# Designing a nanobody against the sulfurtransferase TusA

The target was TusA, a small bacterial sulfur carrier protein. The site lay on its beta strands and neighbouring loops, including the lysine-rich stretch near the N terminus.

Target sequence: MKKIFEKKRNILDLRGLYCPDVVSSLRKTMRNIKNGDIILVISDDISIKQDIQYFCNFMGHNILDYHDKYIPFRYLLKRGSSTIT

Starting nanobody sequence: QVQLVESGGGVVQTGDSLMLSCTVSGHTSSINVLGWFRQTPRKQREFVAAILVSFDIEIYGNSVKGRFTVSRDNAKNMVYLRMNSLKPEDTAVYFCAVHTDEDSWSLEPEDISYWGQGTQVTVSS

Folding the sequences together gives this model.
Amino acid sequence: MKKIFEKKRNILDLRGLYCPDVVSSLRKTMRNIKNGDIILVISDDISIKQDIQYFCNFMGHNILDYHDKYIPFRYLLKRGSSTIT
Amino acid sequence: QVQLVESGGGVVQTGDSLMLSCTVSGHTSSINVLGWFRQTPRKQREFVAAILVSFDIEIYGNSVKGRFTVSRDNAKNMVYLRMNSLKPEDTAVYFCAVHTDEDSWSLEPEDISYWGQGTQVTVSS
């Protein structure tokens, strides 16, 4: 008998964090997953959207999708294949 | 290939509580988003509440946050919507909804993969 909801995904929960802890958490998390891996990033703070955008652009990661209409805000990121492992 | 059956709708008074249930069956391993929408006759379906299945994270529409609670029972393959402090504005047909696109967590009605048949909730003033 199968259970509903057996999916597992990478998640980074940034709720309650402030800069610079946001950027440090992003950097640490993306370093610890493989190139091409997908992760869901969660926040209640609309202001981190800009931080996520700058971080991904600078590090060569992709923002595949985002949903900032309802809290928690959600950002789907893909680790880029740039020089960082 | 997901089947959704809602129950629990009815007529209640302003300020009352009501709980909706949805039985989920079929190919359930593909479900990414599981939740509730509602619709009045002249409008598009409006997001109410959902669970991001892999993360067990609840999301609420702005008009229901603090009053409604979405929850699930994995053993029974059920999702629930507890509605407290009901208002006449909550009158609608409530739909159970499922999104199966593994790389999307969209809550837009046009992105929903499967819908239930709906259950009417009417809140009298």

All structures and binding outcomes described here were computed, and none was measured. Residues are numbered sequentially along each chain, without an antibody numbering scheme. Each round changed the best design so far, called the reference, and was compared with it.

## Round 1: T28S, I31E, D103Y and L107I

In the binder's CDR1, T28 rested on target I4 and I31 grazed target K7. In CDR3, D103 formed a salt bridge with target R9, and L107 lay against target Y70.

The variant ranked worse. It had no reliable pose, so the loss could not be traced to any one change.

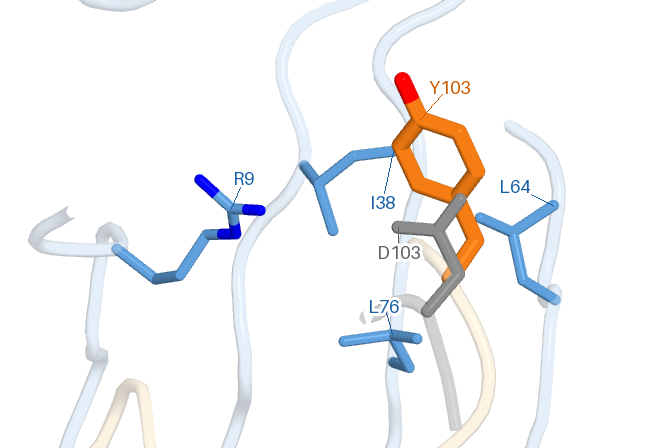
D103Y is shown with the old side chain in gray, the new one in orange, and target R9, I38, L64 and L76 in blue. In every panel, a dashed line is a polar contact in that particular model; a bond that most other predictions lack is treated as absent in the text.

## Round 2: L34I, L52V, S54T and I57V

Binder L34 in CDR1 touched target F5. In CDR2, L52 met target R74, S54 hydrogen-bonded to the target's K7 backbone, and I57 covered target I11, I42 and P72.

These changes were predicted to be harmful, and the placement was uncertain. Shortening side chains or adding branches near the backbone may have spoiled the fit.

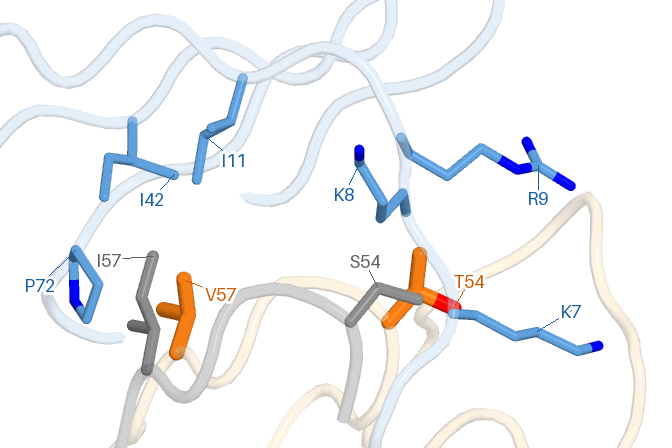
I57V and S54T are shown with target K7, R9, I11, I42 and P72.

## Round 3: D103G

This change removed the binder's CDR3 carboxylate that paired with target R9.

The variant was predicted to bind worse and found no dependable pose. In this background, the salt bridge or the backbone restraint of aspartate probably helped hold the loop.

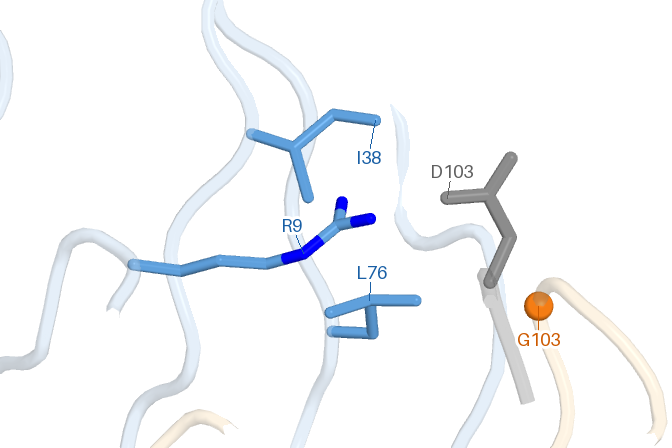
D103G is shown with target R9, I38 and L76.

## Round 4: E102K and L107F

Binder E102 in CDR3 also paired with target R9, while binder L107 contacted target Y70.

The pair was predicted to destabilize the complex, and no trustworthy pose emerged. Lysine may have repelled the arginine, although the bulkier phenylalanine could also have been responsible.

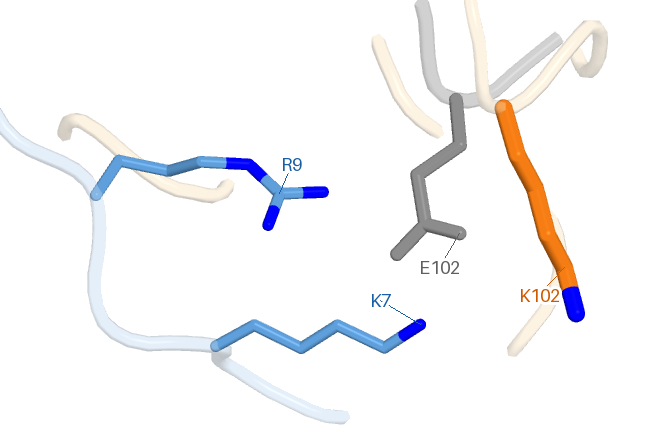
E102K is shown with target K7 and R9.

## Round 5: F55Y, W105I, E108D and I112M

Binder F55 in CDR2 lay against target R9, I11 and L40. In CDR3, W105 touched target L76, E108 brushed target K69, and I112 had no stable contact.

The modelled interface improved, and this variant became the reference. Binder Y55 added target N10 to its contacts, and I105 reached target L40, H67 and R74 as well as L76. Binder D108 and M112 made no lasting contact. Elsewhere, binder L52 and I57 loosened from target R74 and P72 respectively, and binder S54 lost its hydrogen bond to target K7. Isoleucine may have fitted the strands more closely than bulky tryptophan, though its contribution was not isolated.

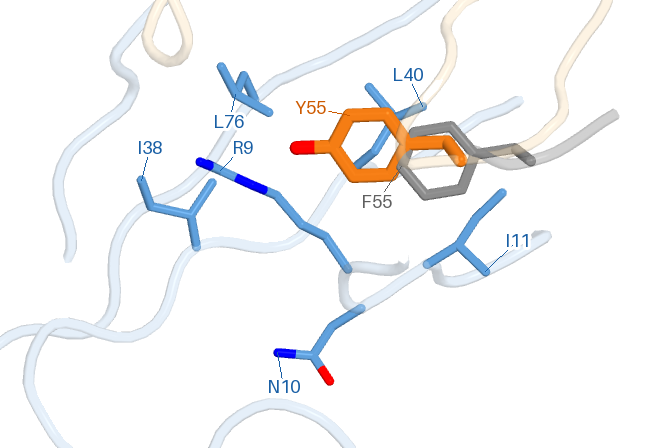
F55Y is shown with target R9, N10, I11 and L40.

## Round 6: E102P and L107V

Binder E102 now held target R9 through packing, a salt bridge and a backbone hydrogen bond. Binder L107 only skimmed target H67, Y70 and R74.

This variant ranked better and was carried forward. Binder P102 hardly reached target R9, while V107 settled against target Y70. Binder L34, V53 and R72 lost their packing with target F5. Proline may have stiffened CDR3, or valine may have fitted better, but either way the glutamate's salt bridge was dispensable here.

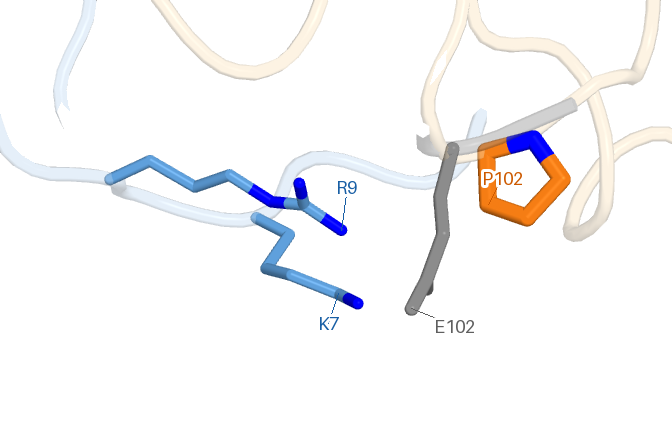
E102P is shown with target K7 and R9.

## Round 7: V33I and D101E

Neither binder V33 in CDR1 nor D101 in CDR3 touched the target consistently.

The changes were predicted to stabilize the complex and entered the reference. Both new residues stayed clear of the target, while binder I105 gained packing with target L40 and binder I57 lost it with target I11. The contacts did not explain the gain, which may have come through loop shape.

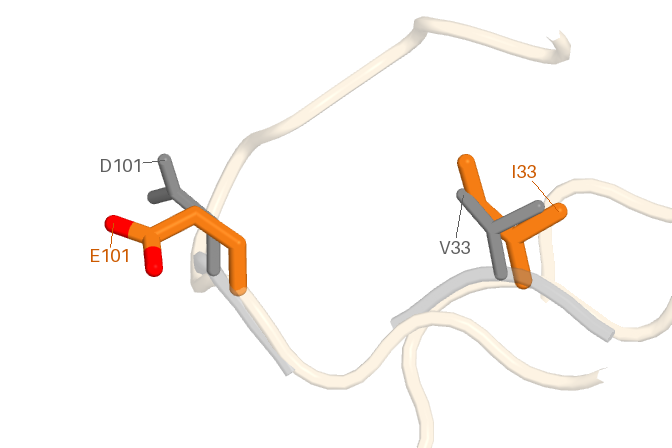
V33I and D101E are shown, with no target residue near enough to draw.

## Round 8: D103G

Binder D103, still paired with target R9, was again replaced by glycine.

This time the change was predicted to be harmless, and the reference was kept. Binder G103 just grazed target L76, and binder framework K65 came against target I71. The contrast with round 3 suggested that the altered binder no longer depended on this salt bridge.

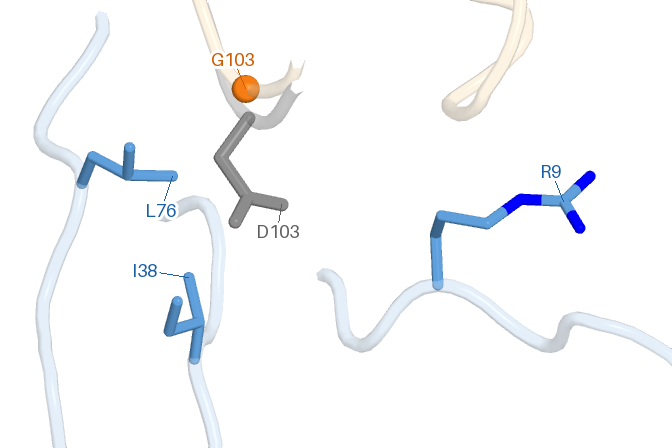
D103G is shown with target R9, I38 and L76.

## Round 9: L52F

Binder L52 in CDR2 made only light contact with target L40 and R74.

The modelled interface deteriorated. Binder F52 pressed against target R74 and the pose shifted, bringing binder I57 onto target I11 and binder K65 into a salt bridge with target D44. The ring probably needed more room than was available, and the added contacts did not compensate.

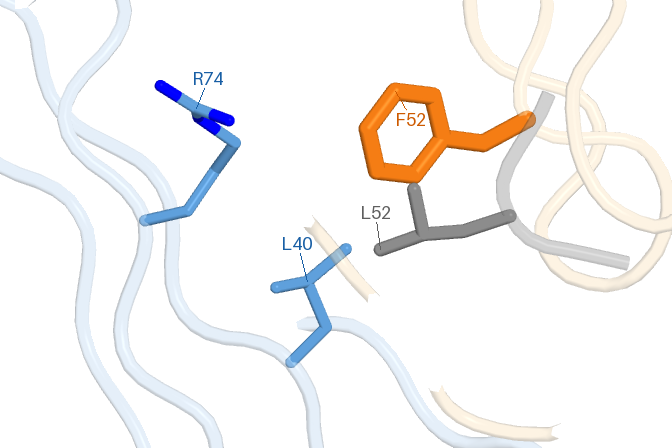
L52F is shown with target L40 and R74.

## Round 10: S29Q, I59L, D103E and I105L

Binder S29 in CDR1 brushed target K3, and I59 in CDR2 rested on target R74. Binder D103 paired with target R9, while I105 sat among target L40, D65, H67 and R74.

The variant was predicted to bind far worse, and its pose moved. Binder Q29 lost touch with the target, L59 added target P72, E103 kept the salt bridge, and L105 lost target D65. Leucine's different branching may have disturbed the fit, but no single change could be blamed.

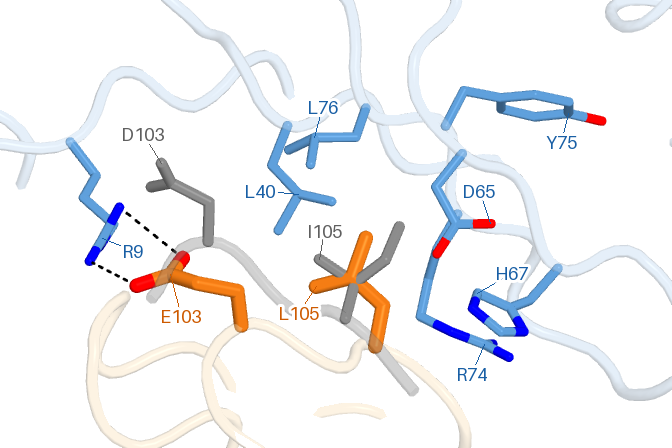
I105L and D103E are shown with target R9, L40, D65, H67 and R74.

## Round 11: I105P and D108N

Binder I105 was seated against target L40, D65, H67 and R74, whereas D108 had no regular partner.

The pair ranked far worse and gave no credible pose. Proline was the likelier cause, since it lacks both isoleucine's reach and a backbone NH, but it was not tested alone.

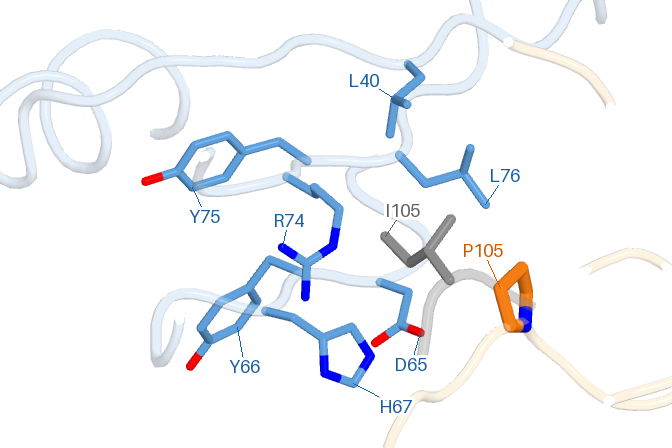
I105P is shown with target L40, D65, H67 and R74, with the variant laid onto the earlier design's pose.

## Round 12: S54A and Y55L

Binder S54 lay against target R9, and their backbones shared a hydrogen bond. Binder Y55 spanned target R9, N10, I11 and L40.

The changes were predicted to be harmful. Binder A54 still touched target R9 but without that bond, and L55 met only target I11 and I42. New packing by binder I57, D103 and I105 did not make up the difference. Losing the broad ring may have loosened CDR2 from this strand.

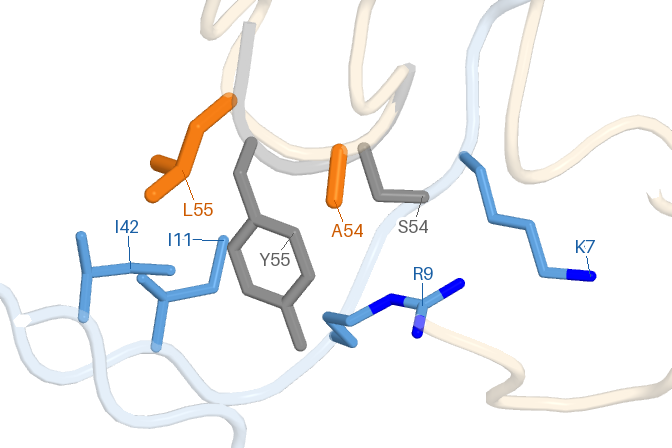
Y55L and S54A are shown with target K7, R9, I11 and I42, with the old binder laid onto the new pose.

## Round 13: D103F

An aromatic ring replaced the binder aspartate that paired with target R9.

The variant was predicted to bind better and became the reference. Binder F103 lay against target R9 and I38. Binder N32 gained a hydrogen bond to target R9, and binder I57 and K65 met target I11 and I71 respectively.

A ring can cover both arginine's long side chain and a nonpolar neighbour, which probably offered more than an exposed salt bridge. The similar tyrosine in round 1 had come with other changes in a different background, so it was no clean comparison.

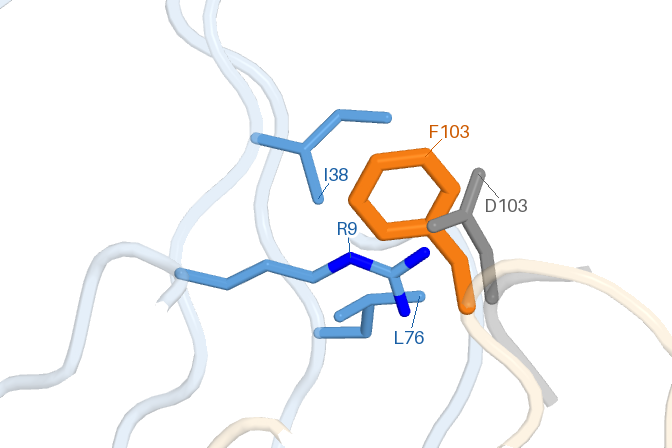
D103F is shown with target R9, I38 and L76.

## Round 14: S29A

Binder S29 in CDR1 lightly touched target K3 and F5.

The variant ranked about the same, so the reference stood. Alanine made the same faint contacts, suggesting that the hydroxyl contributed little.

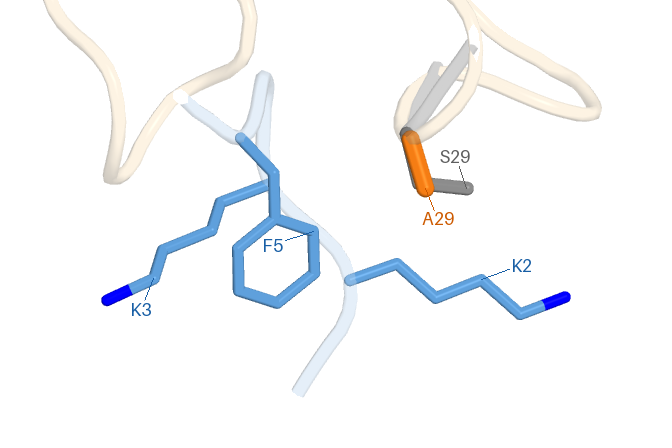
S29A is shown with target K2, K3 and F5.

## Round 15: S29E and F103E

Binder S29 skimmed target K3 and F5, while F103 covered target R9 and I38.

Together the changes were predicted to destabilize the complex. Binder E29 grazed target M1 and K3, and E103 grazed target I38 and L76 without pairing with R9. Binder N32, Y55 and K65 lost their links to target R9, N10 and I71 respectively. Removing the ring was the likelier cause, consistent with round 13.

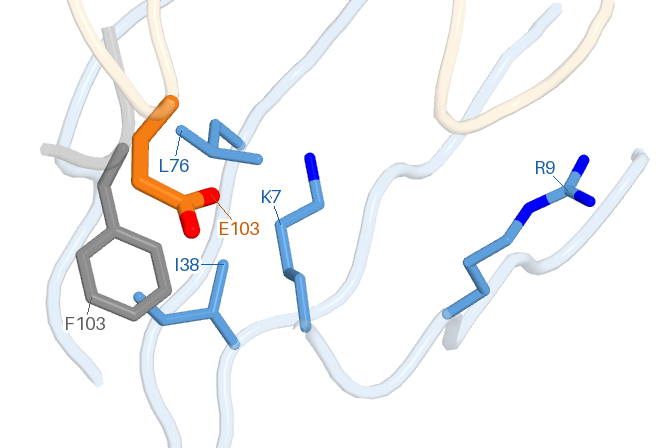
F103E is shown with target K7, R9, I38 and L76.

## Round 16: L34I and I57L

Binder L34 rested on target I4, and binder I57 on target I11, I42 and P72.

The pair was predicted to be harmless, leaving the reference in place. Binder I34 lost steady contact, while L57 kept target I42 and P72 but released I11. Leucine apparently preserved enough nonpolar cover.

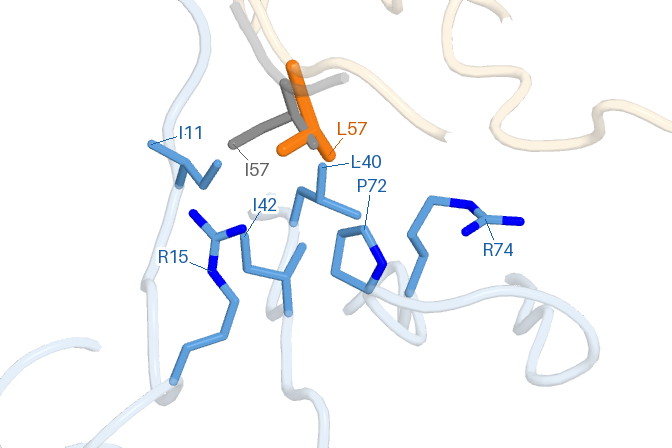
I57L is shown with target I11, I42 and P72.

## Round 17: I57N and V107I

Binder I57 occupied the patch formed by target I11, I42 and P72, and binder V107 leaned on target Y70.

The modelled interface deteriorated sharply. Binder N57 only brushed target I11, R15 and I42, while I107 touched target Y70 and R74. Binder I59 gained target P72, but binder N32, F47 and K65 lost their contacts with target R9, Y70 and I71 respectively. A polar amide probably suited the nonpolar patch poorly, though the larger residue at 107 may have contributed.

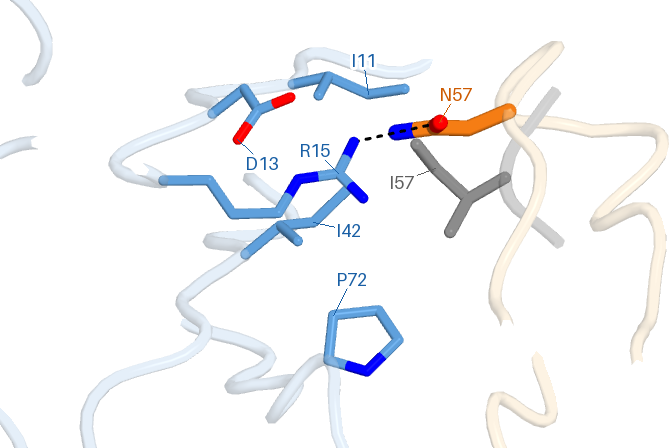
I57N is shown with target I11, R15, I42 and P72.

## Round 18: S54Q and Y55W

Binder S54 hydrogen-bonded to the backbone of target K7 and R9. Binder Y55 lay across target R9, N10, I11 and L40.

Predicted binding was essentially unchanged, and the reference was retained. Binder Q54 still touched target R9 but lost those bonds. Binder W55 reached target L76 and hydrogen-bonded to the target's N10 backbone, while binder N32, L34 and K65 lost contacts. The larger ring may have offset these losses.

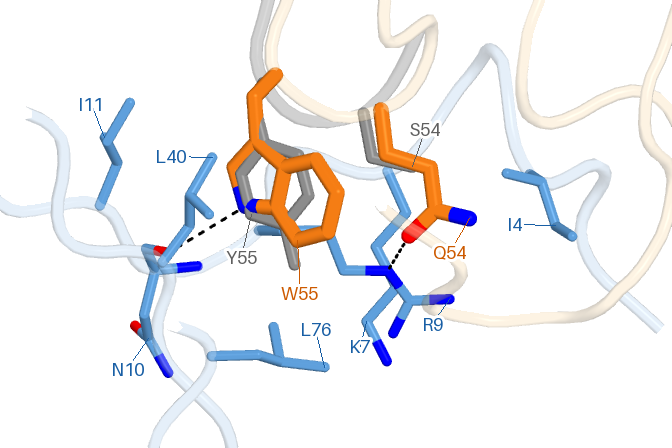
Y55W and S54Q are shown with target K7, R9, N10, I11, L40 and L76.

## Round 19: E58D

Binder E58 in CDR2 was in marginal contact with target P72.

The change was predicted to be neutral and was not kept. Aspartate made the same slight contact, so chain length seemed to matter little here.

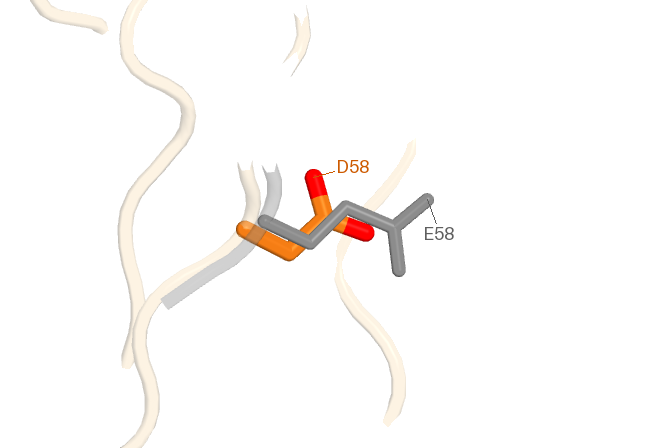
E58D is shown, with no target residue near enough to draw.

## The final design

The best design came from round 13 and carried V33I, F55Y, D101E, E102P, D103F, W105I, L107V, E108D and I112M. It ranked far better than the start, with moderate confidence in its predicted interface.

Final nanobody sequence: QVQLVESGGGVVQTGDSLMLSCTVSGHTSSINILGWFRQTPRKQREFVAAILVSYDIEIYGNSVKGRFTVSRDNAKNMVYLRMNSLKPEDTAVYFCAVHTEPFSISVDPEDMSYWGQGTQVTVSS

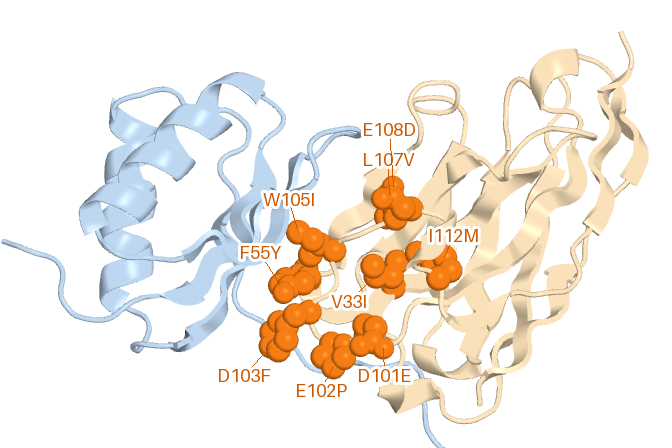
The final complex is shown with the target in pale blue, the binder in pale orange, and side chains that differ from the start as orange spheres.

## What this target wants from a binder

The predictions favored nonpolar cover of the strands and aromatic rings around target R9. At binder 103, phenylalanine against target R9 and I38 had the clearest support, because it was tested alone. The other preferences came mostly from combined changes and were less certain.

In CDR2, the favored pattern was a large aromatic at 55 over target R9, I11 and L40, with isoleucine or leucine at 57 against target I42 and P72. In CDR3, it was isoleucine at 105 among target L40, H67, R74 and L76, supported by proline at 102 and valine at 107 beside target Y70. Binder S54, T28 and N77 added hydrogen bonds to the target's N-terminal backbone.

The predictions disfavored phenylalanine at binder 52, along with variants carrying asparagine at 57, leucine at 55, or leucine or proline at 105. Despite the site's positive charge, the best-ranked design had given up both starting salt bridges to target R9.